# Nanobody variants against the SOS repressor LexA

An isoleucine on a helix near the start of the target chain marked the site, with a cluster of the binder's aromatic rings gathered around it. The target was LexA, the bacterial SOS-response repressor and protease, possibly represented here by a single domain, and the binder was a 119-residue nanobody (VHH). All structures and binding changes described here were predicted by computation, and none was observed in an experiment.

Target sequence: MLALSIVLKENRTNSNLSQEELAYRSNLDRIYISLLERGKRKPTLHALFSISSGLEIKTSDLIKQIESLL

Starting nanobody: QLQLVESGGGLVQPGGSLRLSCEASGFTFSLYSMYWYRQAPGKQRELVAFIFASGSTNYADSVKGRFTISRDNAKNTVYLQMNSLRPEDTAIYYCVTAEWTATSATLYWGKGTPVTVSS

Predicted complex (target, then binder):
Amino acid sequence: MLALSIVLKENRTNSNLSQEELAYRSNLDRIYISLLERGKRKPTLHALFSISSGLEIKTSDLIKQIESLL
Amino acid sequence: QLQLVESGGGLVQPGGSLRLSCEASGFTFSLYSMYWYRQAPGKQRELVAFIFASGSTNYADSVKGRFTISRDNAKNTVYLQMNSLRPEDTAIYYCVTAEWTATSATLYWGKGTPVTVSS
Repeated sequence: MLALSIVLKENRTNSNLSQEELAYRSNLDRIYISLLERGKRKPTLHALFSISSGLEIKTSDLIKQIESLL
Repeated sequence: QLQLVESGGGLVQPGGSLRLSCEASGFTFSLYSMYWYRQAPGKQRELVAFIFASGSTNYADSVKGRFTISRDNAKNTVYLQMNSLRPEDTAIYYCVTAEWTATSATLYWGKGTPVTVSS
């Protein structure tokens, strides 16, 4: 889960989004975003698609970033 | 030119402590997240700890509570304090940073510093 937490926070901060803003764009709870970034929650597949949509990147590109860290 | 140089590895008994250092050059250190990876012989590399440019940290479950990552931006240095060392911590430890694109991360690796935990 470390790779996801890194990728999520890096993409969010590089896009100048707060956790609240990303949650709004992704139609997810801000607390859920926080848990993912702290490595305290495993994401559902639905959550990954919602987050990538909120970041305006392809889900496949998000996954490629995660794989780059493994 | 980007360079990462690790130091502080060595031989230590189980239960002992080591502090690894990584001196960075060739980029604006304060703007980059820094990572510690390790790789034991015959095993896949493992992300151990990371510290964001903001100073926020996170750890692999295997080292949480025993290892602490920190950074000193004035010295362009990231540290890994390793306490309560176990034989399974034996590995080459690498200092790493990443340059991000929309589709990938390019990892830049130091040369590594070996750590052996053995009685």

Residues were numbered sequentially along each chain, not by an antibody scheme. The isoleucine, target I6, lay against binder Y35 in CDR1, F50 and F52 in CDR2, and W100 in CDR3. Further along that helix, target K9 and E10 formed hydrogen bonds with binder S56 and S33, respectively. Near the other end of the target chain, Q65 bonded to the CDR3 backbone, while the nanobody's framework residues Y37 and R45 bonded to the backbone of target L69 and L70.

Each mutant was made from the current lead, initially the starting nanobody, and compared with it. All replacements were in the binder.

1. With W100→Y, the binder was predicted to bind the target far less tightly. In the current lead, this CDR3 tryptophan rested against target I6, V7, E10, Q65 and L69, bridging two helical stretches. The mutant could not be placed reliably on the target, so its contacts were unknown. Tyrosine's smaller ring probably could not span the surface that the indole covered, and W100 was kept.

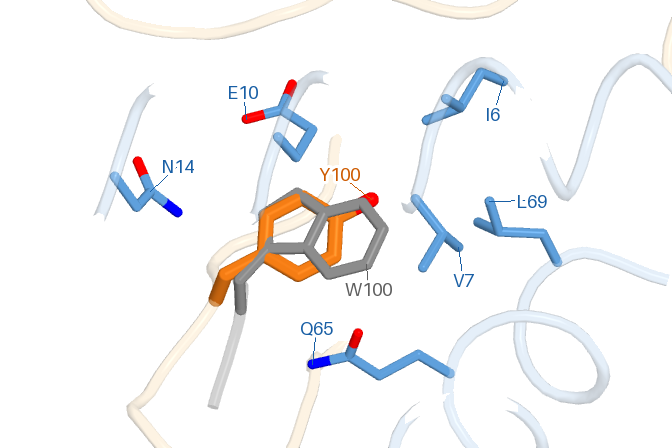
W100→Y laid onto the earlier design's pose, with the old side chain in gray, the new one in orange, and target I6, V7, E10, N14, Q65 and L69 in blue. The close-ups each come from a single predicted structure, whose polar contacts are dashed; the discussion ignores those that don't recur across predictions.

2. Predicted affinity for the mutant carrying Y59→V and A105→V went up. Position 59 in CDR2 only grazed target L2 with either side chain. In CDR3, alanine 105 had hardly reached target S68, whereas valine sat against both Q65 and S68. The branched side chain plausibly filled a gap beside that helix, although this mutant alone could not separate the two replacements. Both were carried into the new lead.

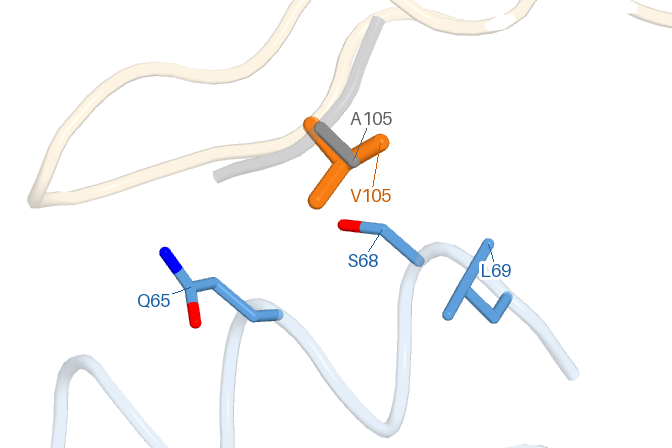
A105→V beside target Q65, S68 and L69.

3. In the presence of A102→K, modelled binding to the target appeared enhanced. This CDR3 position formed a hydrogen bond to target Q65 through its backbone both before and after, so the contacts did not explain the gain. A positive charge may have suited a stretch of the target that included the acidic E56 and D61, but no salt bridge appeared. The mutant became the current lead.

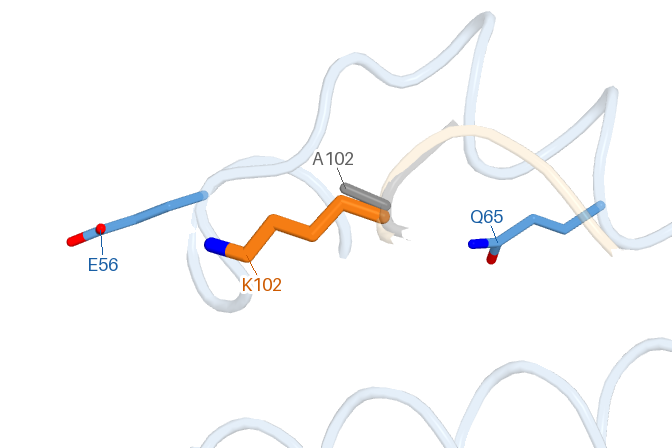
A102→K with target E56 and Q65.

4. With N58→L, the binder was expected to hold the target more tightly. The CDR2 asparagine had touched target L2 and bonded to the backbone of R38. Leucine gave up that hydrogen bond and settled against both residues. Elsewhere, binder Y35 gained contact with target L69, while binder F50 lost target L2 and binder F52 lost target I6. A nonpolar side chain probably suited the patch formed by L2 and the hydrocarbon part of R38. L58 was carried forward.

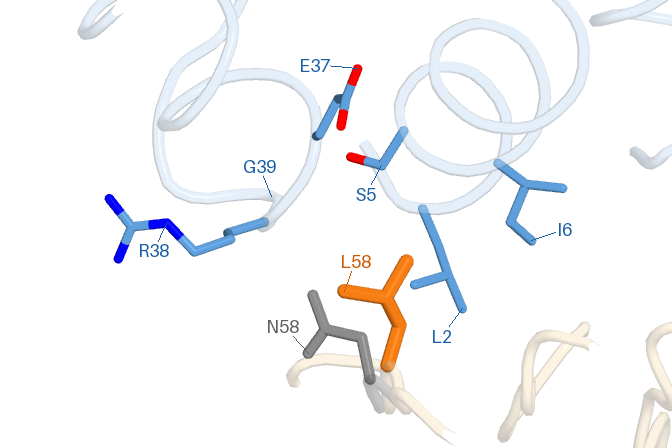
N58→L among target L2, S5, I6, E37, R38 and G39.

5. Predicted affinity for the F50→M and F52→W mutant stayed about the same. In CDR2, F50 had lain against target I6 and E10, and methionine kept only I6. F52 had lain against target K9 and E10, whereas tryptophan met I6 and K9 and formed a hydrogen bond to E10. A gain at one position may have offset a loss at the other, or neither change may have mattered much. The current lead kept both phenylalanines.

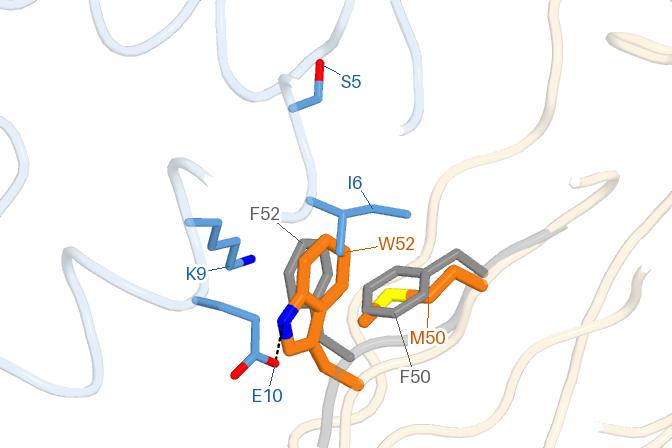
F50→M and F52→W next to target S5, I6, K9 and E10.

6. In the presence of W100→S and T103→S, computed binding appeared diminished. Serine 100 made no lasting contact with the surface that tryptophan had covered, while position 103, also in CDR3, still touched target D61. Binder V105 gained a backbone hydrogen bond to target S68 and a contact with L69, but binder Y35 lost target I6. The missing indole seemed the likelier cause, in line with mutant 1, though two residues had changed together. Neither replacement was kept.

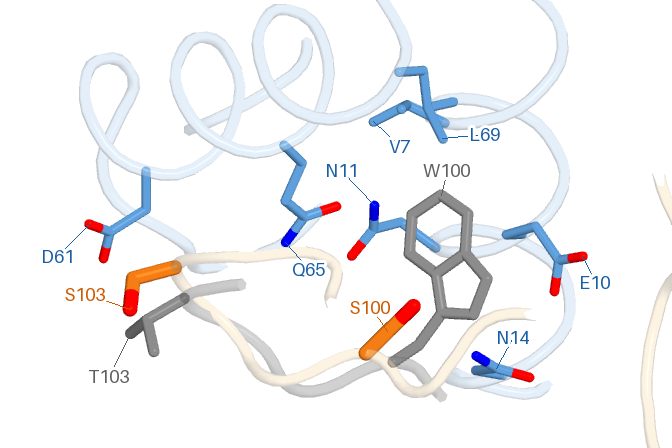
W100→S and T103→S with target residues including V7, E10, D61, Q65 and L69.

7. With L58→Y, the binder was predicted to bind less tightly. Leucine had contacted target L2 and R38, but tyrosine retained only L2. The larger residue therefore reached less of the patch, which suggested that a flat, rigid ring fitted there less well than a branched aliphatic chain. L58 stayed in the current lead.

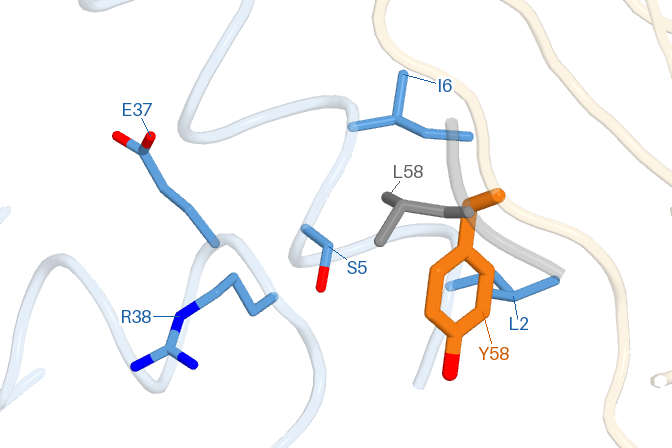
L58→Y near target L2, S5, I6, E37 and R38.

8. Predicted affinity for the S56→D mutant was essentially unchanged. The hydrogen bond from this CDR2 serine to target K9 became a salt bridge, and binder Y35 lost its contact with target I6. Charge pairs at a protein surface often return little more than the cost of displacing water from the charges, which may have been the case here. The replacement was not adopted.

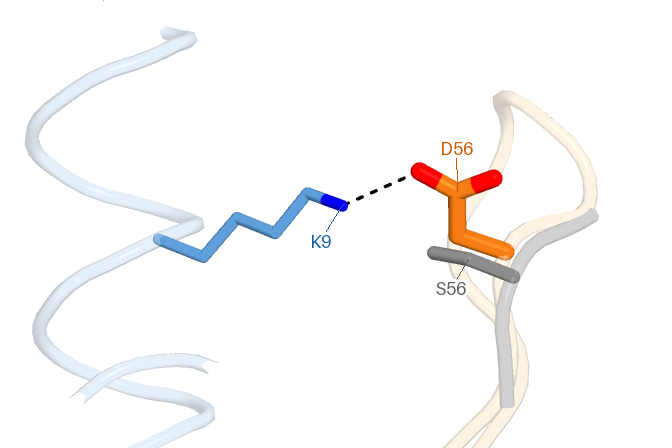
S56→D and target K9.

9. In the presence of S56→Y and L58→F, modelled binding appeared greatly diminished. Tyrosine 56 leaned against target K9 without the hydrogen bond that serine had made. Phenylalanine 58 kept target L2 and R38 and also reached E37. In the framework, binder R45 lost its bond to the backbone of target S68 and its contact with L70. Two bulky rings in CDR2 may have shifted the nanobody enough to loosen that edge, but their separate effects were unknown. Both were dropped.

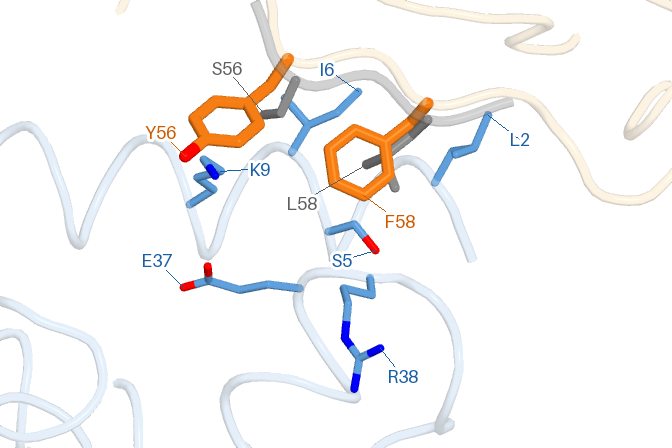
S56→Y and L58→F with target L2, S5, I6, K9, E37 and R38.

10. With V59→Y, the binder was expected to bind about as tightly as the current lead. This restored the starting residue, and both side chains only skimmed target L2. The position's indifference pointed to A105→V as the source of the gain in mutant 2. V59 remained in the current lead.

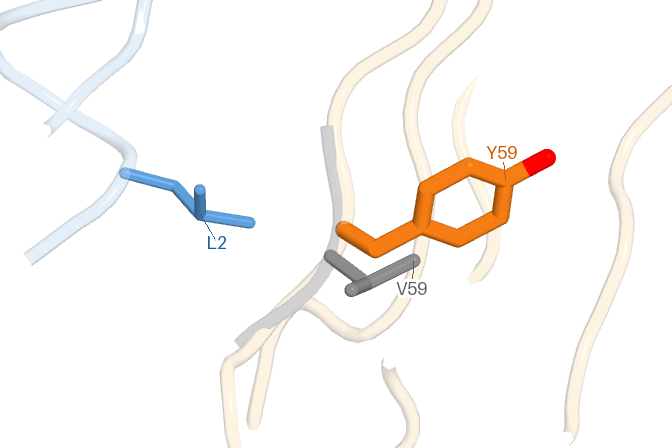
V59→Y beside target L2.

11. Predicted affinity for the T103→S mutant stayed about level. Serine met target D61 as threonine had, so the extra methyl group seemed to contribute little. Because this replacement was tolerated alone, the loss in mutant 6 was most reasonably assigned to W100→S. The current lead retained T103.

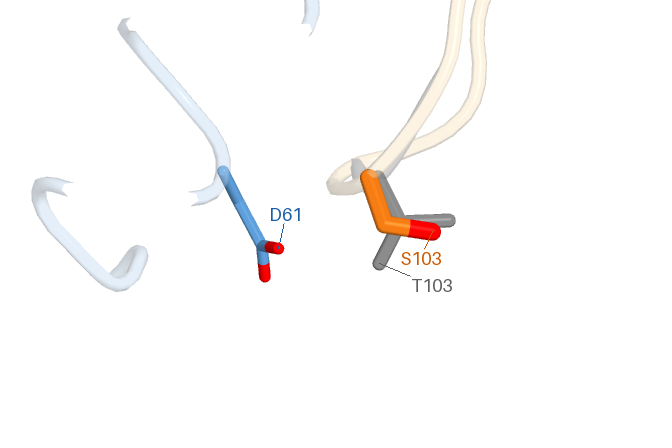
T103→S next to target D61.

12. In the presence of S33→G and S54→F, computed binding appeared largely unaffected. Glycine 33 in CDR1 lost the hydrogen bond to target E10 and made no stable contact in its place. In CDR2, position 54 went from having no regular partner to resting a phenyl ring against target K9. The new contact may have compensated for the lost bond, or both may have been minor. Neither replacement was carried forward.

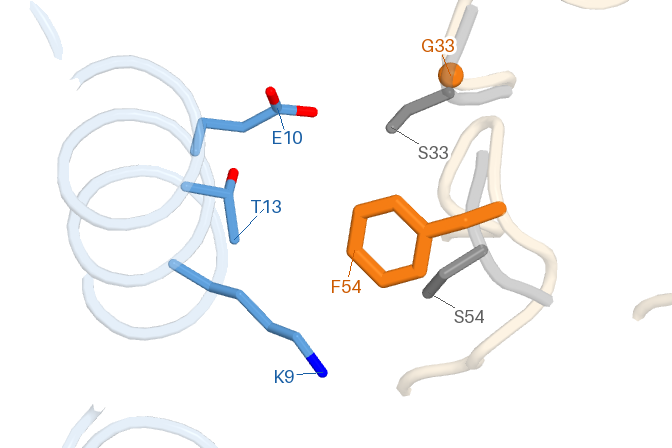
S33→G and S54→F with target K9, E10 and T13.

13. With S33→K and T103→N, the binder was predicted to hold the target less tightly. Lysine 33 lay along target E10 and formed a salt bridge in place of serine's hydrogen bond, while asparagine 103 kept the contact with target D61. Binder V105 gained a backbone bond to target S68. However, binder Y35 parted from target I6, binder F52 from target E10, and binder S56 from target K9. The long lysine may have crowded its neighbours, although a contribution from T103→N could not be excluded. The current lead was unchanged.

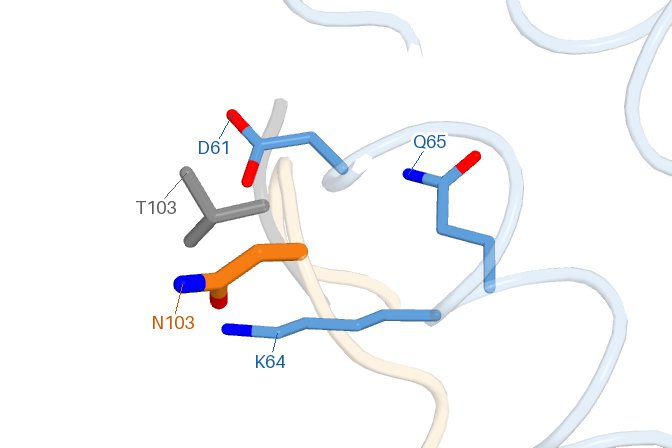
T103→N with target D61, K64 and Q65.

14. Predicted affinity for the V105→S mutant went down sharply. Valine had fitted against target Q65 and S68, whereas serine offered only a hydrogen bond to S68. Together with the earlier advantage of valine over alanine, this suggested that the position needed nonpolar bulk, for which a small polar group was a poor substitute. V105 was kept.

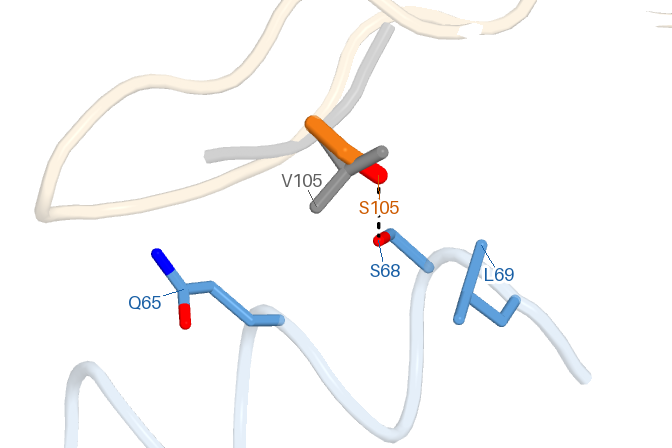
V105→S beside target Q65, S68 and L69.

15. In the presence of V105→Q, modelled binding appeared diminished. In place of valine's contacts with target Q65 and S68, glutamine bonded to the backbone of Q65 and reached L69. At the same time, binder W100 lost its own contact with target L69. The longer polar chain seemed to recover some of the packing that serine lacked, but perhaps intruded on the tryptophan. The current lead again kept valine.

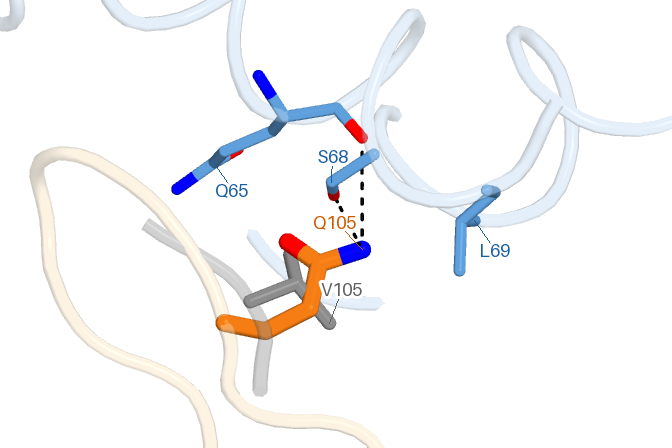
V105→Q beside target Q65, S68 and L69.

16. With F52→A, the binder was predicted to bind the target more tightly. Phenylalanine had rested against target K9 and E10, and alanine scarcely reached either, so the contacts did not account for the gain. One possibility was that a large ring shielded these charged residues from water while giving little in return. That would also fit the lack of improvement with tryptophan in mutant 5. This mutant became the current lead.

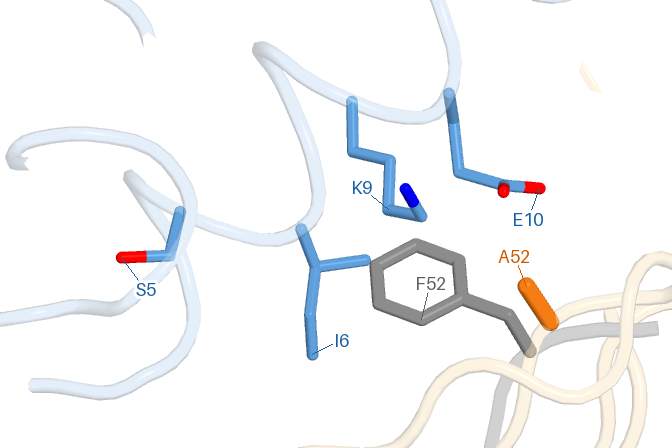
F52→A near target S5, I6, K9 and E10.

Mutant 16 was the best design overall and carried F52→A, N58→L, Y59→V, A102→K and A105→V. Its predicted binding was far better than that of the starting nanobody, and its interface was modelled with confidence.

Final nanobody: QLQLVESGGGLVQPGGSLRLSCEASGFTFSLYSMYWYRQAPGKQRELVAFIAASGSTLVADSVKGRFTISRDNAKNTVYLQMNSLRPEDTAIYYCVTAEWTKTSVTLYWGKGTPVTVSS

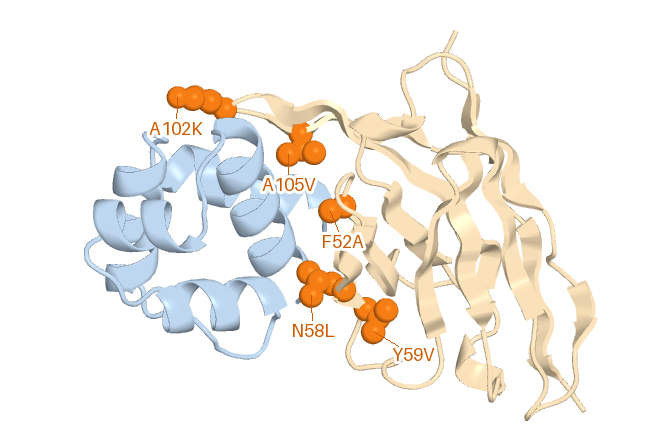
The whole final complex, with the target in pale blue, the binder in pale orange, and the side chains that differed from the start as orange spheres.

Against this target, the predictions favored an interface built around tryptophan at binder position 100, spanning target I6, V7, E10, Q65 and L69, with binder Y35 and F50 also covering I6. They favored branched aliphatic side chains at two other binder positions: valine at 105 against target Q65, and leucine at 58 against target L2, S5 and R38. Lysine was preferred to alanine at 102, where it touched target I57 in the final complex, and alanine to phenylalanine at 52, both for uncertain reasons. Hydrogen bonds from the CDR3 backbone and from framework Y37 and R45 were present in both the starting and final designs, although those framework residues were never varied.

Binder positions 59 and 103 tolerated the single replacements tried, and mutants with new salt bridges to target K9 or E10 brought no predicted gain over the serines at 56 and 33. The predictions argued against a smaller side chain at 100, a polar one at 105 and an aromatic ring at 58.